The target is the XkdN-like protein from the Terrabacteria group.

Target sequence: MNLQEFLNANPVDNLTDEVAISPRFKDVDGNPLKFTIKAMTPAEFEDVRKRATRILKNKQVEFDSRKFNLSIAINNTVNPDFKDAESIKKLGVNTPEEYVQRVLLAGELTTLVQKINELSGFDVAMNELVEEVKN

Starting binder sequence: SRAEKNIEKVEEAVAIFKASEGEQREKTAKKLLNLMFMGLFVFLLEHAANNETLQKRTEDLAAKVELALEELDADTIEELEEEFVSIMKSV

Predicted starting complex, target first:
């Protein structure tokens, strides 16, 4: 199998991984309960970045890093499903963002986002941007 | 450290941007601004979570980088780089 055949069979929107986020998440036997995450495409990253940025009057701008991190976690966690309506209702909240904030500690959210970044190849992407600038 | 490596990457890209002209300059500016944003995002996760002043400072720069991306405003790049390096060196 050559590189072109690999790329055609393995688009990045199918890239997933199972990750342990915190020792809190264990089954009854003490085995880790892992999250299933997926990689962000470049278009998905750009969209989340734009949605977390507000351009106000007078060219004042605000970037909401909490909204950015929550969006990444919600959009790129396959299991658990943070958008599951039954789960959201059971905790008496109204949004996926409220649900995440009720079920994850701050450090757990940070770790989850870091794992999604690693799977998304951020270090490789930064090196590629440097090389692209040289061209 | 990752912050030091990101400084080096951005400084190298800025040098190439300064040497570029015409259509290539705009393409280089967009790539450079994306590189800055990615570096700021990683920095927010690794260093700013428990430092409200640093978080705000980094968020402010991230917002300015996004504005520059939306407008393709290459004229601000040197100013953005100066603050990027200052933030990265602060840890």
């Amino acid at each position: 199998m050559n590189l072109q055949e690999f790329l055609n069979a393995n688009p990045v929107d199918n890239l997933t991984d199972e990750v342990a986020i915190s020792p809190r998440f264990k089954d009854v036997d003490g085995n880790p309960l892992k999250f299933t995450i997926k990689a962000m495409t470049p278009a998905e990253f750009e969209d989340v970045r734009k949605r977390a940025t507000r351009i106000l009057k007078n060219k004042q701008v605000e970037f909401d890093s909490r909204k950015f991190n929550l969006s990444i976690a919600i959009n790129n966690t396959v299991n658990p499903d943070f958008k599951d309506a039954e789960s959201i209702k059971k905790l008496g909240v109204n949004t996926p963002e409220e649900y995440v904030q009720r079920v994850l500690l701050a450090g757990e959210l940070t770790t989850l986002v870091q794992k999604i970044n690693e799977l998304s190849g951020f270090d490789v992407a930064m090196n590629e941007l440097v090389e692209e600038v040289k061209n | 450290s990752r912050a030091e490596k990101n400084i080096e990457k951005v400084e190298e890209a800025v040098a190439i941007f300064k040497a570029s002209e015409g259509e290539q300059r705009e393409k280089t500016a967009k790539k450079l601004l994306n590189l800055m944003f990615m570096g700021l995002f990683v920095f927010l996760l690794e260093h700013a979570a428990n430092n409200e002043t640093l978080q705000k400072r980094t968020e402010d720069l991230a917002a300015k980088v996004e504005l520059a991306l939306e407008e393709l405003d290459a004229d601000t790049i040197e100013e953005l780089e100066e603050e990027f390096v200052s933030i990265m060196k602060s840890v």

Every structure and binding outcome here is a computed prediction rather than a measurement.

Q: Is changing binder alanine 63 to glycine predicted to enhance binding?

A: Yes, it enhances predicted binding, and this variant becomes the current lead. Ala63, in the binder's third helix, rests against a target strand at Val61, Glu62 and Phe63. Glycine only grazes Val61 and Phe63. Losing contact does not explain a gain, though removing the methyl group may let the helix settle more comfortably.

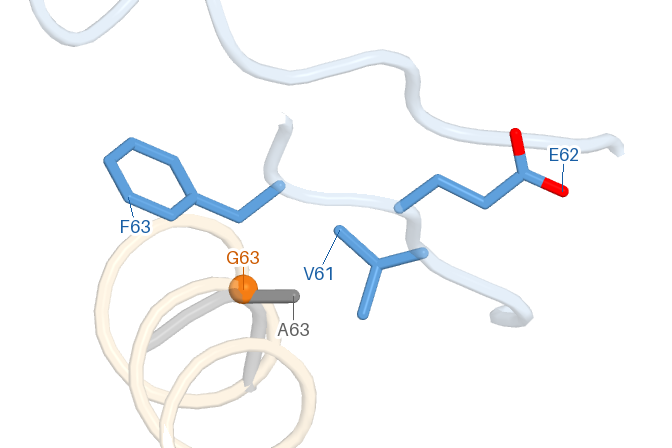
Alanine 63 to glycine beside target Val61, Glu62 and Phe63, with the old side chain gray, the new one orange and target residues blue. In every panel, a dashed line is a polar contact in that particular model; the text goes by what most predictions agree on, which may be fewer bonds.

Q: Would you expect threonine 28 to serine to loosen the binder's hold?

A: Yes, the modelled hold loosens, so threonine stays. From the second helix, Thr28 touches target Val133, while serine makes no lasting contact. Threonine's extra methyl group probably supplies that small hydrophobic contact.

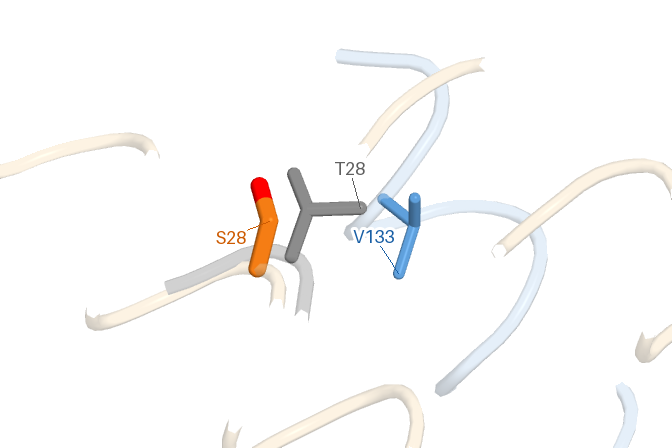
Threonine 28 to serine near target Val133.

Q: Does the leucine 44 to tyrosine variant lose predicted affinity?

A: Yes, predicted affinity falls sharply, and the step is discarded. Leu44, in the second helix, only brushes target Phe63 and Ser65. Tyrosine hydrogen-bonds to Ser65 and lies against it and Asn69. Elsewhere, binder Arg2 loses its salt bridge to target Asp123, and binder Lys31 leaves target Leu129. With these neighbours, the large ring may shift the whole binder.

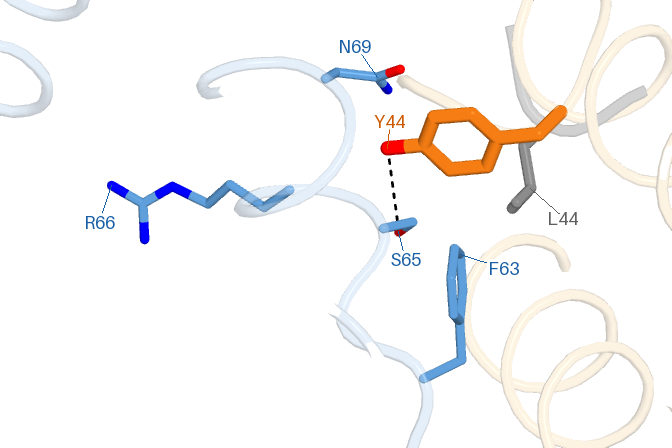
Leucine 44 to tyrosine among target Phe63, Ser65, Arg66 and Asn69.

Q: Does valine 42 to tyrosine enhance computed binding?

A: No, computed binding is essentially unaltered, and the current lead stands. Val42, in the second helix, has no consistent partner. Tyrosine reaches target Phe122 and Met126 and hydrogen-bonds to Asp123. The ring and hydroxyl look well matched to this patch, yet bring no clear benefit alone.

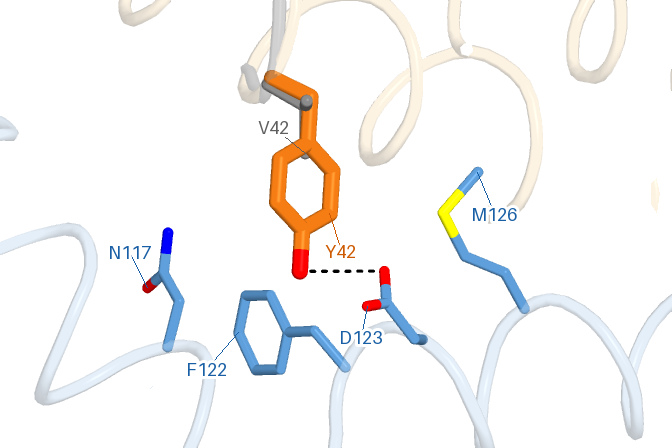
Valine 42 to tyrosine with target Asn117, Phe122, Asp123 and Met126.

Q: Would you expect isoleucine 16 to tryptophan, together with phenylalanine 37 to glutamine, to loosen the hold?

A: Yes, the predicted hold loosens greatly, and neither is kept. In the first helix, Trp16 meets target Val133 and Lys134 just as isoleucine does. In the second, Phe37 nestles among target Phe45, Arg49, Phe63 and Phe68, whereas glutamine barely reaches Arg49. Binder Asn34 also loses its hydrogen bond to Arg49. Vacating the aromatic pocket is a plausible cost, but the two replacements cannot be separated.

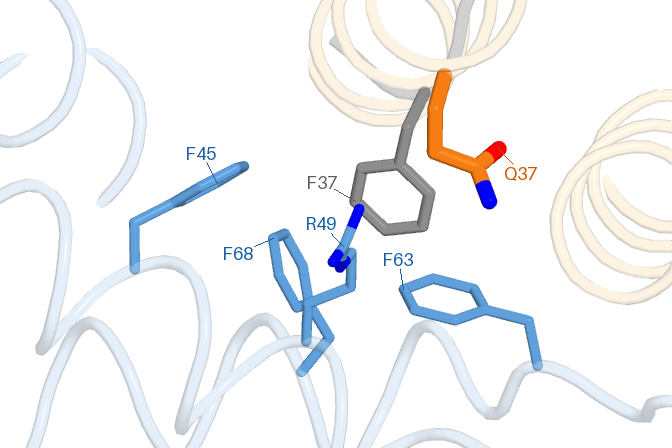
Phenylalanine 37 to glutamine among target Phe45, Arg49, Phe63 and Phe68.

Q: Does the variant with alanine 13 to valine and valine 42 to tyrosine lose predicted affinity?

A: No, it gains predicted affinity, and both join the current lead. Ala13, in the first helix, touches target Val133, and the larger valine covers Val130 as well. Tyr42 again meets target Phe122, Met126 and Asp123. Since tyrosine alone makes little difference, the added hydrophobic packing of Val13 seems to tip the balance, possibly with tyrosine's help.

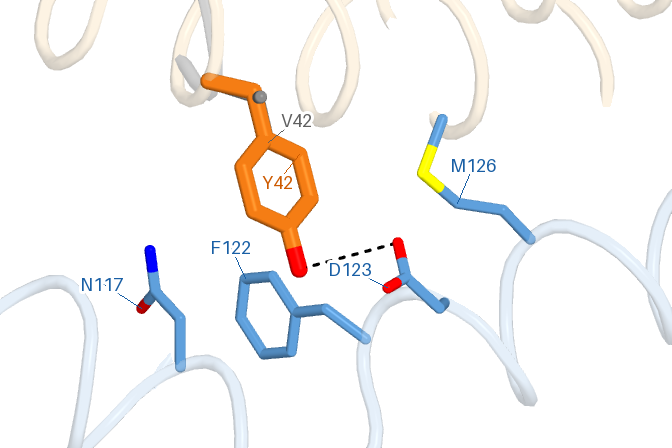
Valine 42 to tyrosine beside target Asn117, Phe122, Asp123 and Met126.

Q: Is methionine 38 to serine predicted to enhance binding?

A: No, it reduces predicted binding, so methionine remains. Met38 extends from the second helix to target Phe45, Phe122, Met126 and Leu129. Serine retains only Met126. A short polar side chain probably leaves this oily hollow underfilled.

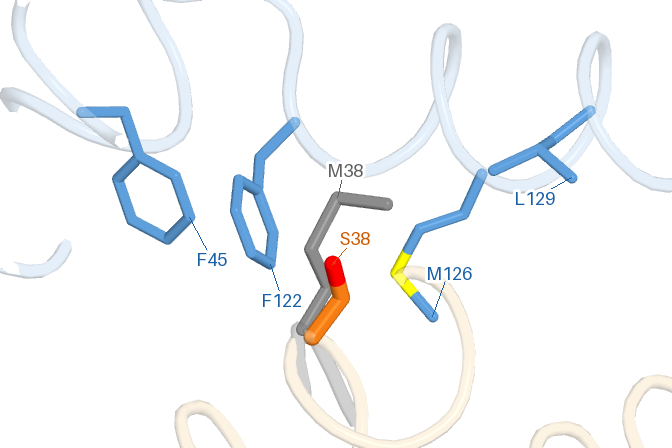
Methionine 38 to serine among target Phe45, Phe122, Met126 and Leu129.

Q: Would you expect phenylalanine 37 to tyrosine, leucine 45 to phenylalanine and alanine 62 to valine to loosen the hold?

A: Yes, the modelled hold is much looser, and all are dropped. Tyr37 hydrogen-bonds to target Arg49 but leaves the target's phenylalanines. Leu45, in the second helix, sits against target Thr110, Val113 and Gln114, while its replacement turns toward Phe68 and Asn69, keeping Val113. Val62, in the third helix, touches target Phe63 as alanine does. Binder Phe41 loses target Val113 and Phe122, suggesting that the combined bulk disturbs the core.

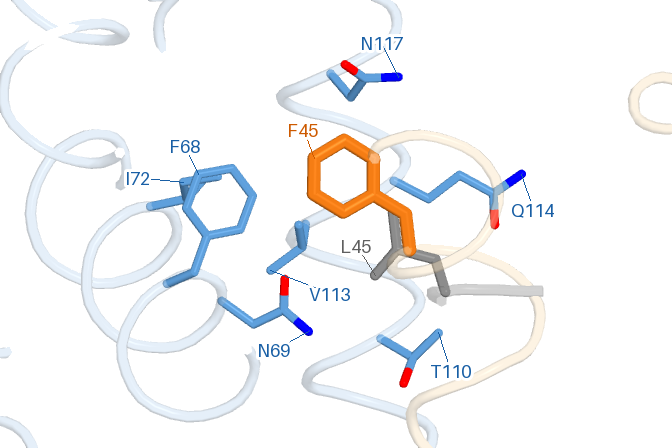
Leucine 45 to phenylalanine with target Phe68, Asn69, Thr110, Val113 and Gln114.

Q: Does the leucine 67 to lysine variant lose computed affinity?

A: No, computed affinity is roughly preserved, and the current lead is unchanged. Leu67, in the third helix, contacts target Ile55 and Lys59. Lysine lies against Ile55 and Val61, while binder Glu71 loses its salt bridge to Lys59. Lysine's long carbon stem can apparently stand in for leucine here.

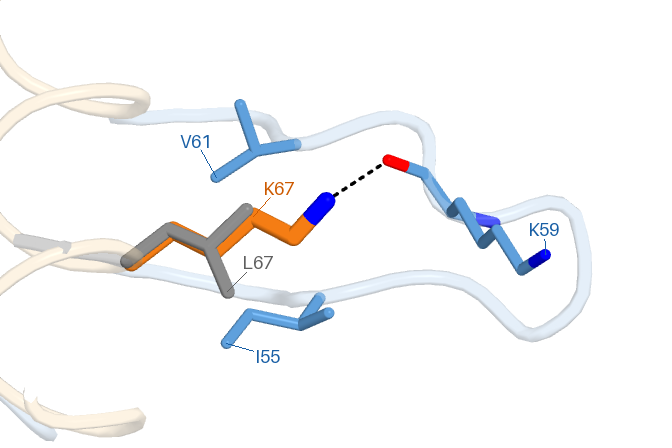
Leucine 67 to lysine near target Ile55, Lys59 and Val61.

Q: Do glutamate 12 to alanine, phenylalanine 37 to glutamate and glutamate 71 to aspartate enhance predicted binding?

A: No, predicted binding is about the same, and none is adopted. The replacements at 12, in the first helix, and 71, in the third, remove salt bridges to target Lys134 and Lys59 respectively. Glu37 gives up the aromatic contacts and only skims target Arg49. The contacts do not readily explain this tolerance. Binder Phe41 moves onto target Arg49 and Phe63, perhaps compensating, and a negative charge near arginine may help.

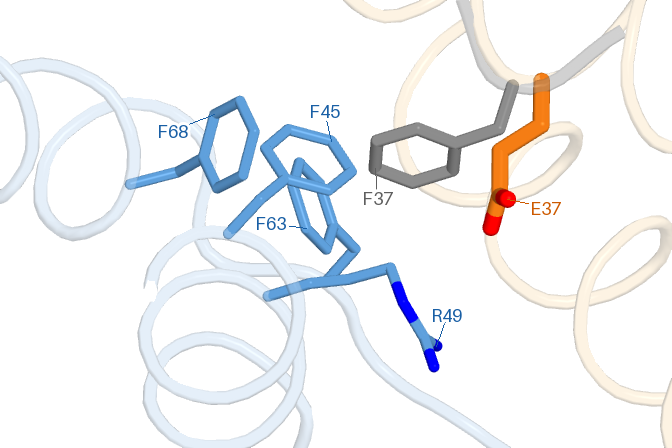
Phenylalanine 37 to glutamate among target Phe45, Arg49, Phe63 and Phe68.

Q: Would you expect glutamate 82 to lysine to loosen the hold?

A: No, the predicted hold is practically unchanged, and glutamate is retained. Position 82 is in the fourth helix, where neither side chain engages the target, which probably explains why reversing the charge matters so little.

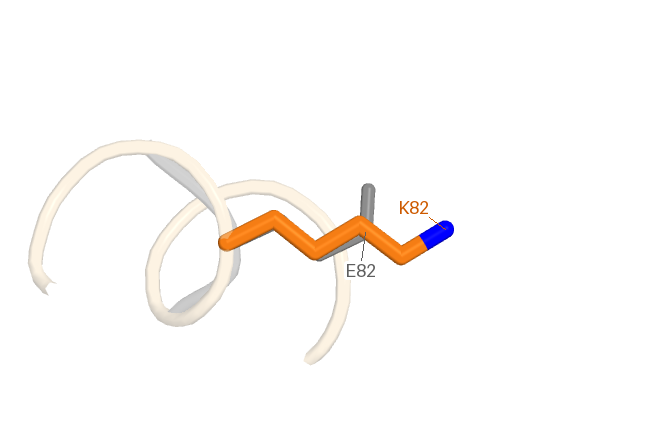
Glutamate 82 to lysine, with no target residue close enough to draw.

Q: Does the glutamate 59 to aspartate variant lose modelled affinity?

A: No, it gains modelled affinity and becomes the current lead. Both side chains, in the third helix, touch target Phe63 and Ser65 and hydrogen-bond to the serine's backbone and side chain. These matching contacts leave the gain unexplained, although the shorter aspartate may form the same bonds with less flexibility to give up.

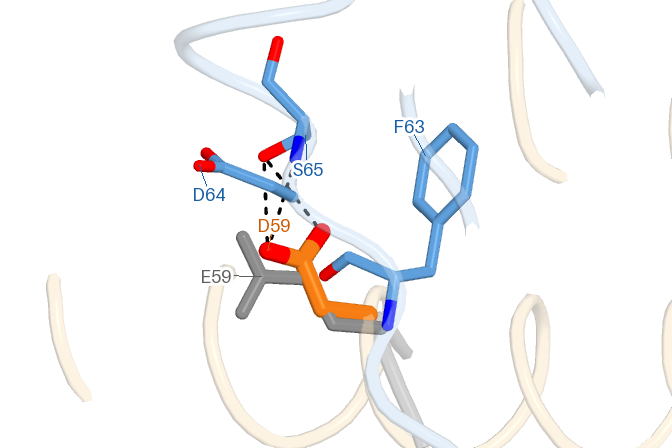
Glutamate 59 to aspartate beside target Phe63, Asp64 and Ser65.

Q: Are isoleucine 16 to threonine, glutamate 46 to aspartate and glutamate 71 to aspartate predicted to enhance binding?

A: No, predicted binding hardly moves, so the current lead stays. Thr16 keeps target Val133 but lets go of Lys134. Position 46, in the second helix, merely brushes target Gln114 either way, and Asp71 no longer forms the salt bridge to target Lys59. These outer contacts seem to contribute little.

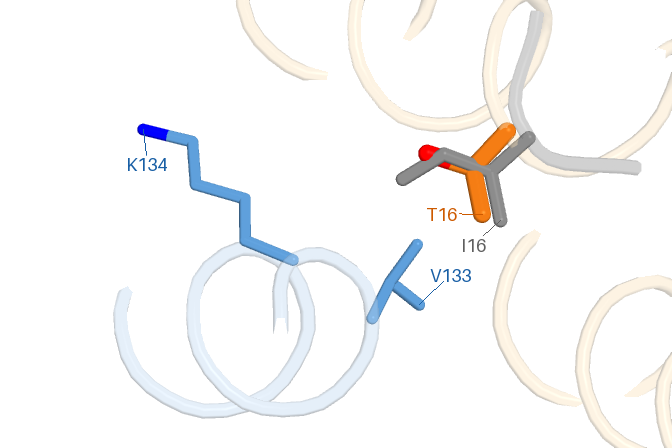
Isoleucine 16 to threonine near target Val133 and Lys134.

Q: Would you expect glutamate 12 to aspartate, phenylalanine 37 to methionine and glutamate 46 to aspartate to loosen the hold?

A: Yes, the computed hold loosens, and the step is set aside. Asp12 preserves the salt bridge to target Lys134, and Asp46 still grazes Gln114. Met37 touches Arg49 but misses the target's phenylalanines, and binder Asn34 loses its bond to Arg49. Position 37 is the likeliest cause, though it is not tested alone.

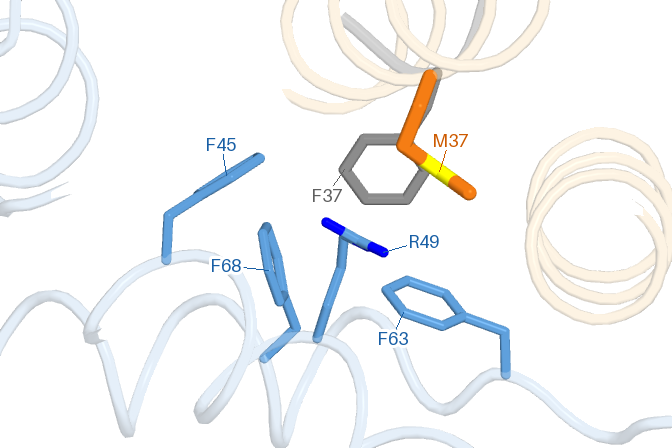
Phenylalanine 37 to methionine among target Phe45, Arg49, Phe63 and Phe68.

Q: Does the variant with phenylalanine 37 to leucine and aspartate 59 to glutamine lose predicted affinity?

A: Yes, much predicted affinity is lost, and both are rejected. Leu37 retains only target Arg49, and binder Asn34 again loses its bond there. Gln59 still hydrogen-bonds to target Ser65, but trades that residue's backbone for the backbone of Phe63. Binder Phe41 shifts toward target Arg49 and Phe63 as it does with Glu37, so that movement alone is no rescue. Either replacement could be responsible.

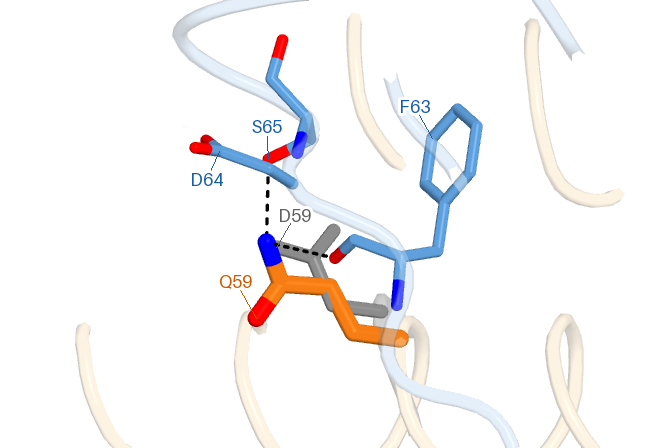
Aspartate 59 to glutamine beside target Phe63, Asp64 and Ser65.

Q: Do phenylalanine 41 to valine, leucine 44 to tyrosine and leucine 67 to lysine enhance modelled binding?

A: Yes, they enhance modelled binding, and all enter the current lead. Phe41, in the second helix, contacts target Phe45, Phe68, Ile72, Val113, Asn117 and Phe122, while valine keeps just Phe68 and Phe122. Tyr44 rests on target Ser65, as leucine does. Lys67 keeps target Val61 and hydrogen-bonds to the backbone of Lys59. Tyr44 alone is harmful in an earlier design, so shrinking position 41, a helical turn away, may make room for it. The credit belongs to the combination.

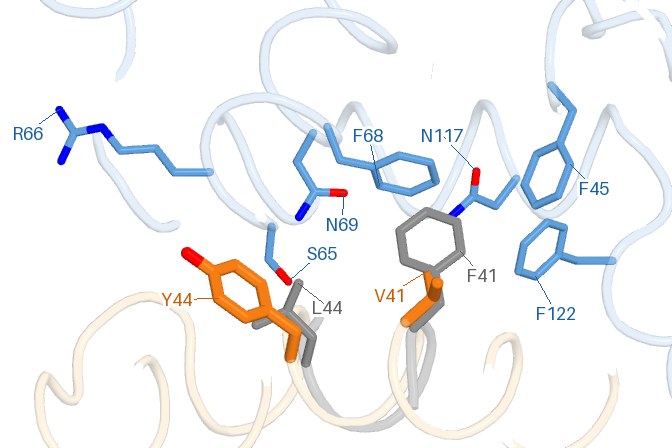
Phenylalanine 41 to valine and leucine 44 to tyrosine with target Phe45, Ser65, Phe68, Asn69 and Phe122.

This design is the best overall, with a confidently modelled interface and far better predicted binding than the start. It carries Val13, Val41, Tyr42, Tyr44, Asp59, Gly63 and Lys67.

Final binder sequence: SRAEKNIEKVEEVVAIFKASEGEQREKTAKKLLNLMFMGLVYFYLEHAANNETLQKRTDDLAGKVEKALEELDADTIEELEEEFVSIMKSV

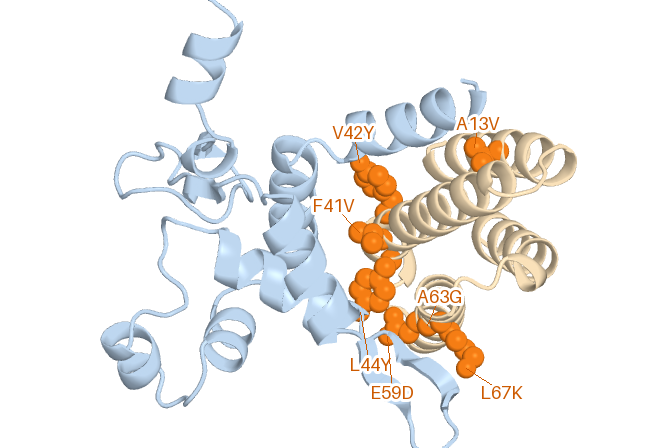
The final complex, with the target pale blue, the binder pale orange and side chains that differ from the start as orange spheres.

The predictions favor a hydrophobic core on the binder's second helix. Phenylalanine at 37 fits among target Phe45, Arg49, Phe63 and Phe68, and every variant replacing it fares worse except the one carrying glutamate. Position 38 wants a long nonpolar side chain against target Phe122 and Met126, beside Tyr42, while Leu45 covers target Val113. Small branched side chains at 13 and 28 suit the target's Val130 and Val133 patch. On the third helix, the predictions favor aspartate at 59 bonding to target Ser65, and glycine at 63 against the target strand.

They discourage serine at 28 or 38, and added bulk around 44 and 45 while position 41 remains large. The outer salt bridges from binder positions 12 and 71 appear dispensable, and extra contacts alone are no promise of tighter predicted binding.